Researcher: The target is a cupin type-2 domain-containing protein: MSSHPFAESFDLEAAFVDVSDYWSPKVVAQVNDQYVKVAKVRGQFVWHDHEHEDELFFVVRGHLKIEYEGGRVVDLPAGSMHVVPRGTLHNPVADDECWIVLIEPVQTKHTGHVESPSTRTIEEQLRGSL

The starting design is an antibody Fv: VH: QVQLVQSGAEVKKPGASVKVSCKAFGYTFTDYNIHWVRQAPGQGLEWVGWINNSSGRTNYAQKFQGRVTMTRDTSISTAYMELSRLRSDDTAVYYCARQVEGFPSFDIWGQGTMVTVSS VL: DIQMTQSPSSVSASVGDRVTIACRASESVTKWVNWYQQRPGKAPQLLIYAADELESGVPSRFSGSGSGTDFTLTINSLQPEDFATYYCQQTKGPRFTFGGGTKLEIK

Predicted starting complex, target first:
């Protein structure tokens, strides 16, 4: 078996098994300069943007809403995708537990913290994929 | 342990500016937004705006657009609110508060900074 | 911006009473409403988040309910330390707003 963590195929839903914290993405693949991350989410994140990064959301289970300024809401049931453009203020919201895939540039930082003393740096996110 | 400590009281004349600081202790400053809330004597809470401490992005209440500037210095875990062209009705206690995500709330508040605007 | 209308503006009550405070949003905020208690000269303290979740350390005599536009804070069996001002807050955002407050006074 290859020592490179992203060379092997994997079951997408199995990648969520060891995700224990909400809003704490785990890197599961890399394609060029993009990470593929998985997360479980519930409640609302924070109003934020990424000045230089577009961000793709793909819903595996549950229902995600992406709220934008001015009241626009994008509803994402399971199987749906949506790209949030760079520099666009938004807030992801899930009324109940929702499983998502994020695709975003490798330099994109996680913002936020949910009842854990630990902060998840990019390096910490990578450890979950090994 | 986890706390927000604000700068001391200020007395200003109309037309001046004031800059209030809010230093965070006991947690990773860049993981949380900081909100500013004011309360005029005998009055209710009035939301002023927030800053994302990681990116520096801000959002202000409509009535403060053009007069308020929120900044932060991540090297010293400190957020700032500057209010310009002060008038007597800006007299208030100014609070900073930390926003929690997931189920957003202000779980930690600073002690408040009294800003008095008088001629 | 989403307006939060809180009523009543004040209420007089006795120790042991049940008190209900209402808050109405100008548009749906789903369940994103918090309740804060503020004692004179002190910063506000969180009581209830997400409409009905009790913050750690808050006595069970406090409860919240509602969703959409109409929300209620209830204090069962009022205690001497409960005489304070109470504020609702919407956190749907991006601009948060508070209700006008309800001053709870001893009768």
């Amino acid at each position: 078996m290859s020592s490179h963590p992203f060379a092997e195929s994997f079951d997408l839903e199995a990648a969520f098994v060891d995700v224990s914290d909400y809003w704490s993405p785990k890197v599961v693949a890399q394609v060029n300069d993009q990470y593929v991350k998985v997360a479980k989410v519930r409640g609302q994140f924070v109003w934020h943007d990424h000045e230089h990064e577009d961000e793709l959301f793909f819903v595996v289970r549950g229902h995600l809403k992406i709220e934008y300024e001015g009241g626009r809401v994008v509803d994402l049931p399971a199987g749906s995708m949506h790209v949030v453009p760079r520099g666009t203020l938004h807030n992801p919201v899930a009324d109940d537990e929702c499983w998502i895939v994020l695709i975003e540039p490798v330099q994109t930082k996680h913002t936020g913290h949910v009842e854990s003393p630990s902060t998840r740096t990019i390096e910490e996110q990578l450890r979950g994929s090994l | 342990q986890v706390q927000l400590v604000q700068s001391g009281a200020e007395v200003k004349k109309p037309g001046a500016s004031v800059k209030v600081s809010c230093k965070a202790f006991g947690y990773t400053f860049t993981d949380y937004n900081i909100h500013w809330v004011r309360q005029a004597p005998g009055q209710g809470l009035e939301w002023v705006g927030w800053i994302n401490n990681s990116s520096g992005r801000t959002n202000y209440a409509q009535k403060f657009q053009g007069r308020v500037t929120m900044t932060r210095d991540t090297s010293i875990s400190t957020a700032y609110m500057e209010l310009s062209r002060l008038r007597s009705d800006d007299t208030a206690v100014y609070y900073c508060a930390r926003q929690v995500e997931g189920f957003p709330s202000f779980d930690i508040w600073g002690q408040g900074t009294m800003v008095t605007v008088s001629s | 911006d989403i307006q939060m209308t809180q009523s009543p503006s004040s209420v007089s009550a006795s120790v042991g009473d049940r008190v209900t405070i209402a808050c109405r949003a100008s548009e749906s905020v789903t369940k994103w409403v918090n309740w804060y208690q503020q004692r004179p000269g002190k910063a506000p303290q969180l009581l209830i988040y997400a409409a009905d979740e009790l913050e750690s350390g808050v006595p069970s005599r406090f409860s919240g309910s509602g969703s959409g536009t109409d929300f209620t804070l209830t204090i069962n069996s009022l205690q001497p330390e409960d005489f304070a001002t109470y504020y609702c807050q919407q956190t749907k955002g991006p601009r948060f707003t508070f209700g006008g407050g309800t001053k709870l006074e001893i009768k």

How does it sit?

Modeller: Mostly against target loops. Binder residues are marked HC (heavy chain) or LC (light chain), numbered sequentially along each; unmarked residues are the target's. HC W50 and LC P94 rest on W47 and L89, and HC R57 forms a salt bridge with D49. CDR-H3 and LC W32 meet the stretch around Q44, while CDR-H1 reaches G112 and H113. All structures and outcomes here are computed, not measured.

Researcher: What about HC W to I at position 50, N to W at 59 and Q to M at 99?

Modeller: The predicted effect is strongly negative, with no reliable pose. Losing HC W50's broad ring against W47 and L89 may matter, as may losing HC N59's hydrogen bond to E69.

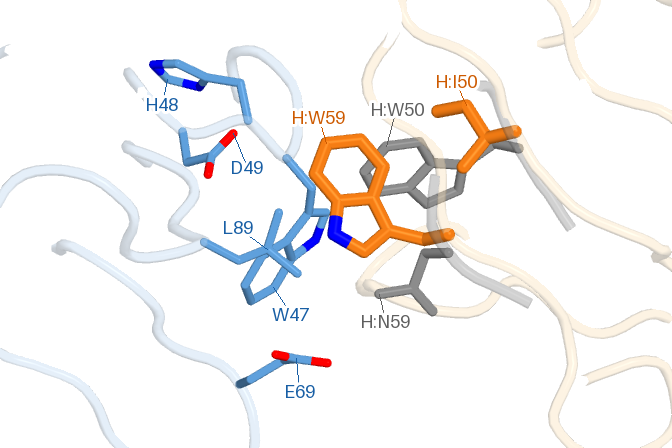
HC N to W at 59 and W to I at 50 near target W47, E69 and L89, with old side chains gray, new ones orange and target residues blue. Only one of the repeated predictions is pictured each time, with dashes for its possible hydrogen bonds; only those that persist from model to model count as bonds in the text.

Researcher: And HC N to S at position 52, E to P at 101 and F to L at 106?

Modeller: Sharply negative in the prediction, and the placement becomes uncertain. HC E101 hydrogen-bonds to the backbone of H113 and V114, which proline's side chain cannot do, though that mutation isn't isolated.

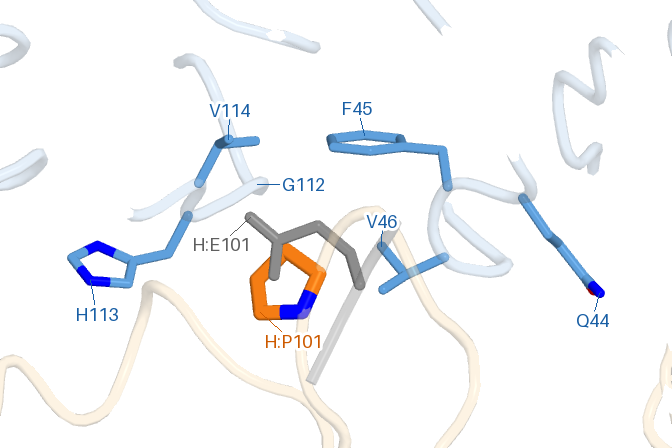
HC E to P at 101, near target F45, H113 and V114.

Researcher: HC Y to A at position 32 and G to F at 102, with LC P to I at 94?

Modeller: A large negative effect is predicted, without a dependable pose. The original residues contact H113, Q44 and W47 respectively; phenylalanine may disfavor the backbone shape that lets glycine bond to Q44.

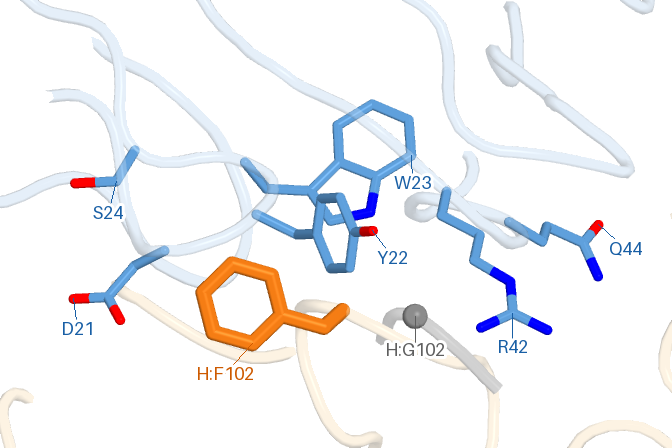
HC G to F at 102, near target W23 and Q44.

Researcher: HC W to L at position 50 and E to H at 101, plus LC G to Y at 93?

Modeller: The prediction is heavily negative, and no convincing complex emerges. Leucine probably covers W47 and L89 less fully, and histidine lacks glutamate's carboxylate for accepting backbone hydrogen bonds.

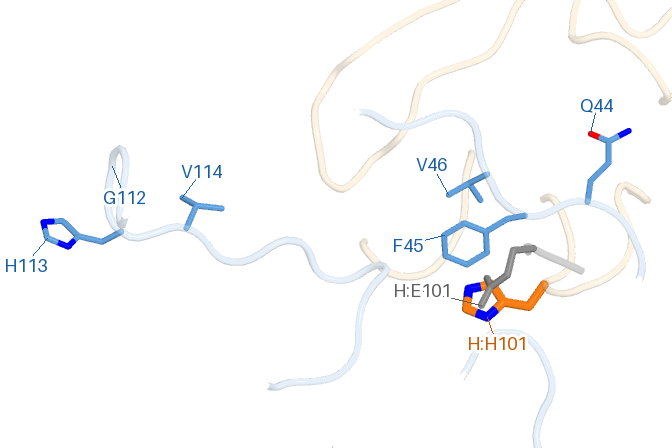
HC E to H at 101, near target F45, H113 and V114.

Researcher: HC D to N at position 31 and N to H at 33, with LC T to N at 91?

Modeller: The predicted effect is positive, making this variant the working design. Where HC N33 only grazes the target, histidine lies against V46 and hydrogen-bonds to W47's backbone. HC N31 gives up T119 but adds a bond to G112; LC N91 keeps the backbone bond to Q44. Histidine's larger polar ring plausibly fills a gap, but the mutations share the credit.

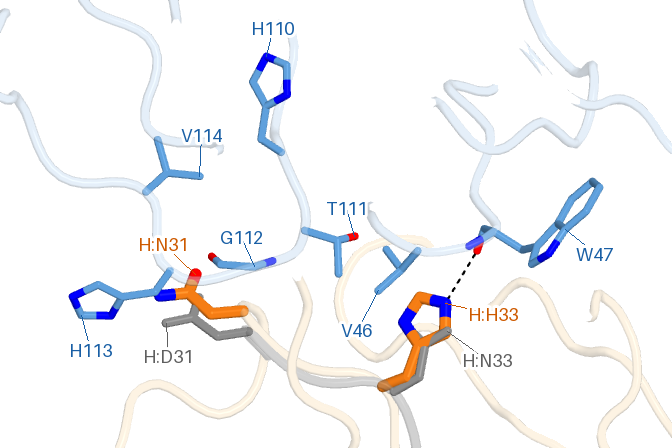
HC D to N at 31 and N to H at 33, near target V46, W47 and G112.

Researcher: From there, HC R to S at position 57 and G to K at 102, with LC G to A at 93?

Modeller: Strongly negative, with no trustworthy modelled pose. Serine cannot replace arginine's salt bridge to D49 and is probably too short to reach L89.

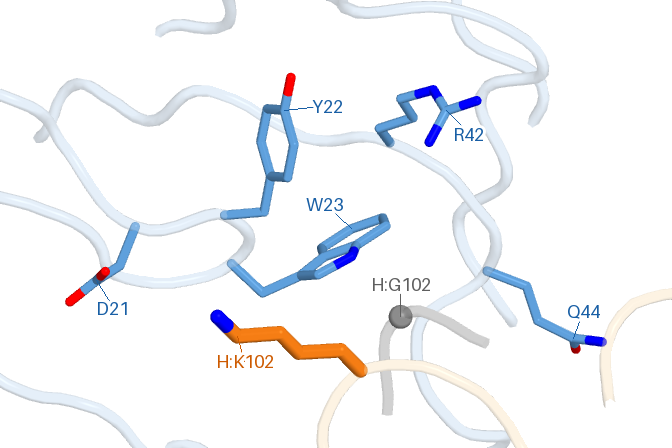
HC G to K at 102, laid onto the earlier design's pose near target W23 and Q44.

Researcher: HC E to F at position 101, with LC W to L at 32 and K to V at 92?

Modeller: The computed effect is very negative, leaving the pose unresolved. Possible costs include LC W32's cover over G43, Q44 and V93, and LC K92's salt bridge to E67.

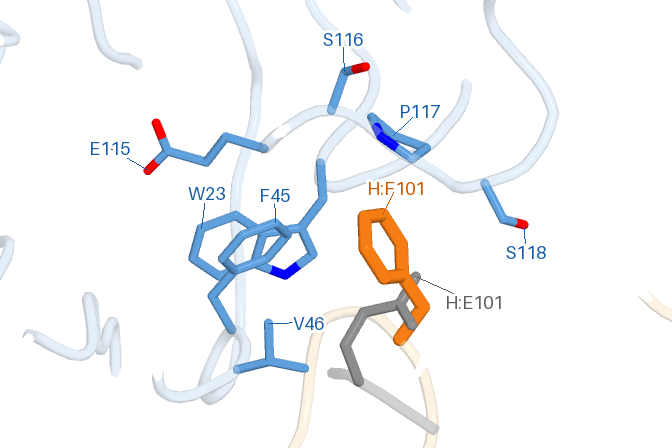
HC E to F at 101, near target W23 and F45.

Researcher: HC N to G at position 52 and R to G at 57, plus LC W to F at 32?

Modeller: This variant's prediction is steeply negative, with no settled placement. The glycines remove side chains that bond to T111 and D49, and may loosen CDR-H2.

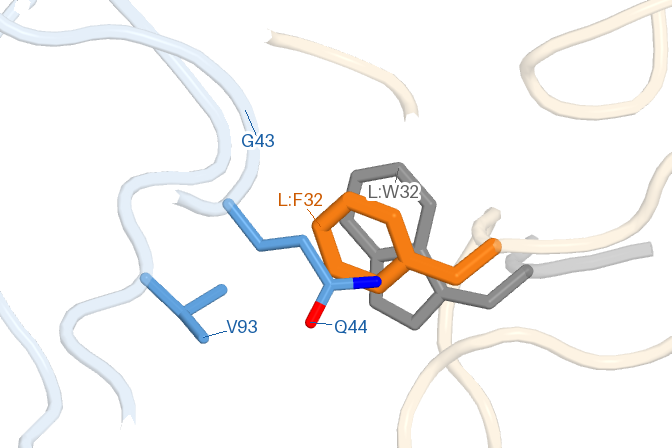
LC W to F at 32, near target G43, Q44 and V93.

Researcher: HC Y to P at position 32 and N to M at 59, with LC G to R at 93?

Modeller: The predicted effect is severely negative, and the pose is uncertain. These positions only brush the target in the working design, so contacts don't explain it.

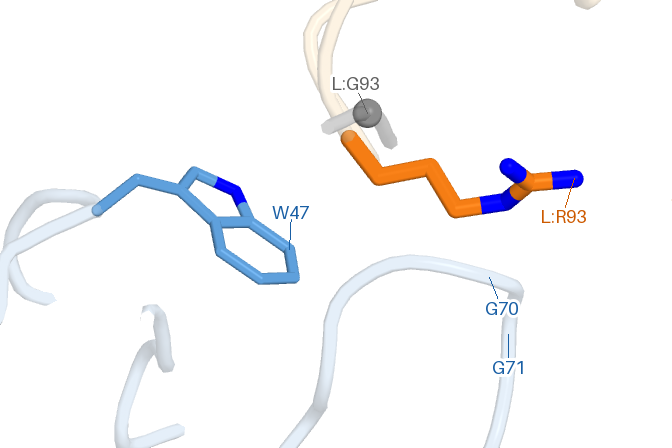
LC G to R at 93, near target W47, G70 and G71.

Researcher: HC N to H at position 31 and H to L at 33, with LC G to I at 93?

Modeller: Expect a strongly negative effect, with no reliable complex. Leucine's side chain cannot make histidine's hydrogen bond to W47, which may contribute.

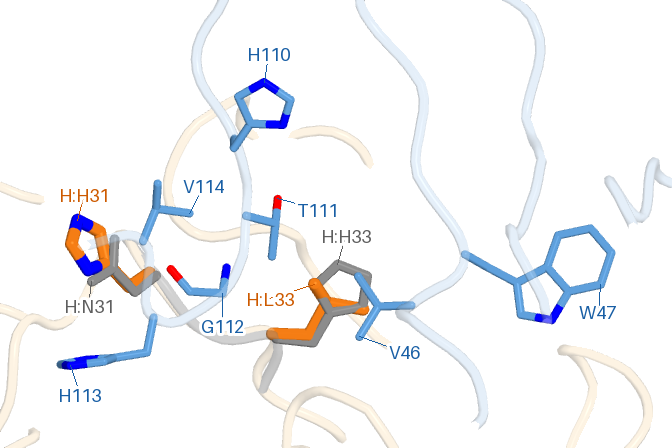
HC N to H at 31 and H to L at 33, laid onto the earlier design's pose near target W47 and G112.

Researcher: HC Q to F at position 99 and E to P at 101, with LC W to Y at 32?

Modeller: The prediction is negative. HC F99 gains contact with V46, and HC P101 keeps F45 while trading W23 for G112. However, LC Y32 retains only Q44, losing G43 and V93, and HC F103 leaves G43. Those losses may outweigh the gains.

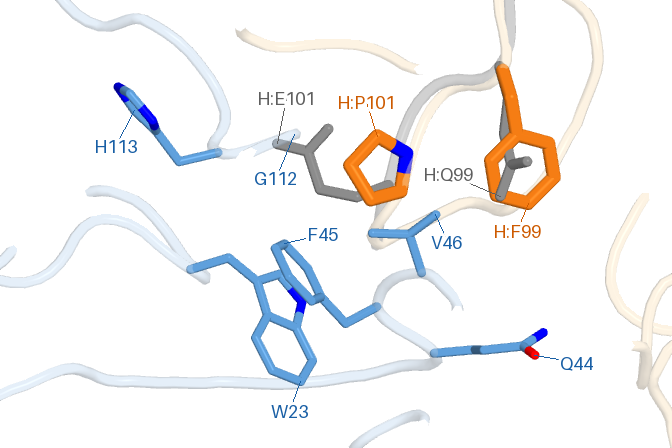
HC E to P at 101 and Q to F at 99, near target F45, V46 and G112.

Researcher: HC W to V at position 50, E to I at 101 and P to H at 104?

Modeller: A large negative effect is computed, without a clear pose. Valine likely leaves W47 and L89 less covered, while histidine may disturb proline's fit against Q44.

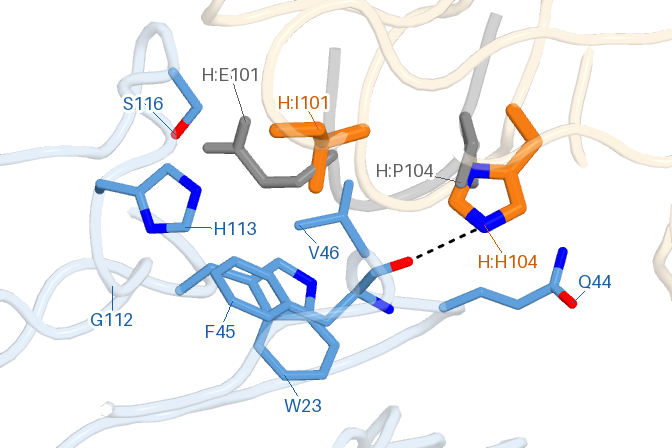
HC E to I at 101 and P to H at 104, near target Q44 and F45.

Researcher: HC N to D at position 31, E to P at 101 and F to P at 103?

Modeller: The predicted effect is strongly positive, and this becomes the working design. The restored HC D31 forms a salt bridge with K109, which HC T30 now hydrogen-bonds to. HC P101 nestles against F45, V46 and G112, whereas glutamate meets W23 and F45. HC P103 gives up phenylalanine's contacts with R42 and G43. Elsewhere, HC H33 moves from V46 to H48, HC G102's backbone bond switches from Q44 to F45, and HC W50 leaves W47.

The prolines may stiffen CDR-H3 in a shape that suits this surface. HC P101 also appears in unfavorable variants, so any benefit seems to depend on the accompanying residues.

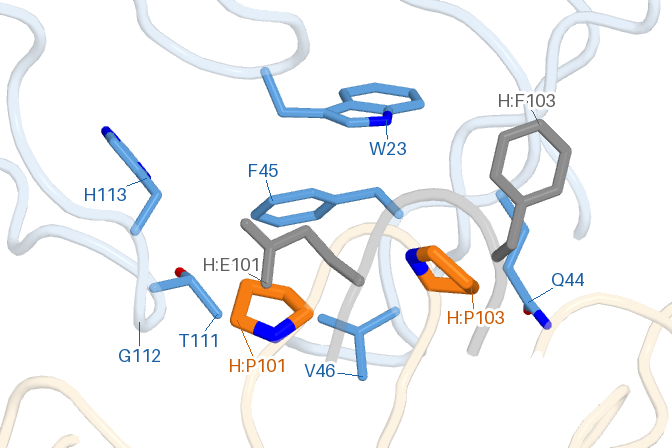
HC E to P at 101 and F to P at 103, near target F45, V46 and G112.

Researcher: HC Y to S at position 32, R to L at 57 and G to Y at 102?

Modeller: Sharply negative, as predicted for the set. HC S32 only skims G112, and HC L57 loses arginine's bonds to D49 and G87. HC Y102 reaches Y22 and W23 but forfeits the backbone bond to F45. The added aromatic contact apparently cannot repay the lost polar ones.

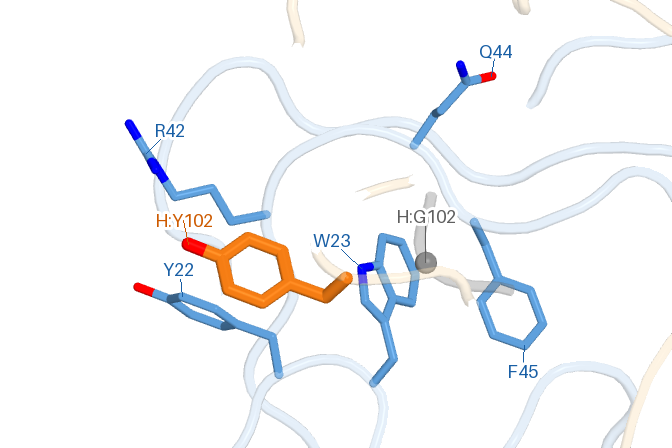
HC G to Y at 102, near target Y22, W23 and F45.

Researcher: HC P to A at position 104, with LC K to S at 92 and G to S at 93?

Modeller: The modelled effect is strongly negative. HC A104 keeps Q44 but loses V46, LC S92 loses the backbone bond to W47, and LC S93 stays peripheral. The pose shifts, parting HC T30 from K109 and HC H33 from H48, so the replaced residues may help orient the antibody.

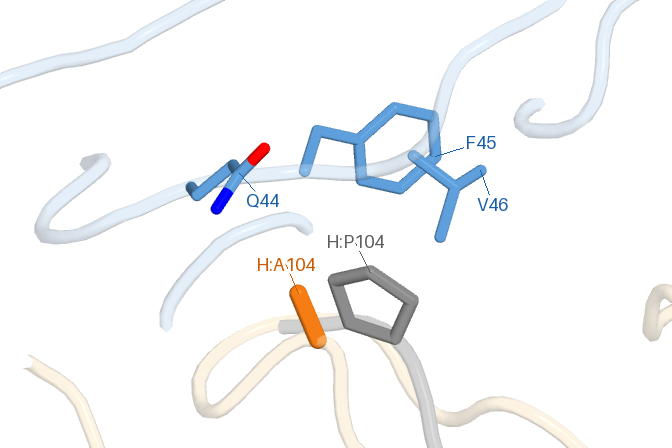
HC P to A at 104, near target Q44, F45 and V46.

Researcher: Which design comes out best overall?

Modeller: The one carrying HC H33, P101 and P103 with LC N91, predicted to be far better than the start: VH: QVQLVQSGAEVKKPGASVKVSCKAFGYTFTDYHIHWVRQAPGQGLEWVGWINNSSGRTNYAQKFQGRVTMTRDTSISTAYMELSRLRSDDTAVYYCARQVPGPPSFDIWGQGTMVTVSS VL: DIQMTQSPSSVSASVGDRVTIACRASESVTKWVNWYQQRPGKAPQLLIYAADELESGVPSRFSGSGSGTDFTLTINSLQPEDFATYYCQQNKGPRFTFGGGTKLEIK

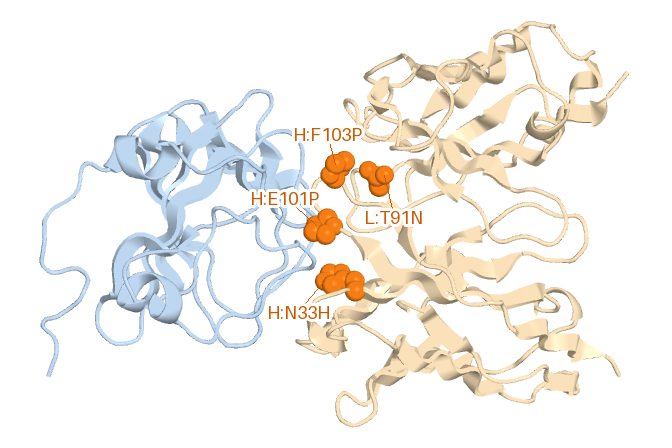
The whole final complex, with the target pale blue, the binder pale orange and side chains that differ from the start as orange spheres.

Researcher: What does this target want from a binder?

Modeller: The predictions favor a compact, proline-rich CDR-H3 along Q44 to V46, with HC P101 and HC P104 providing packing and HC G102 a backbone bond. They favor complementary charges, HC D31 for K109 and HC R57 for D49, with small polar HC N52 and HC S55 also bonding to D49. Rings supply much of the remaining cover: HC H33 on H48, HC W50 on L89, LC P94 on W47 and L89, and LC W32 on G43 and Q44. LC N91 and LC K92's backbone add hydrogen bonds to Q44 and W47 respectively.

Variants that shrink either tryptophan, remove HC R57, or replace HC G102, HC P104 or LC G93 all fare worse in the predictions. Because the mutations come in groups, these are patterns to avoid rather than proven individual effects.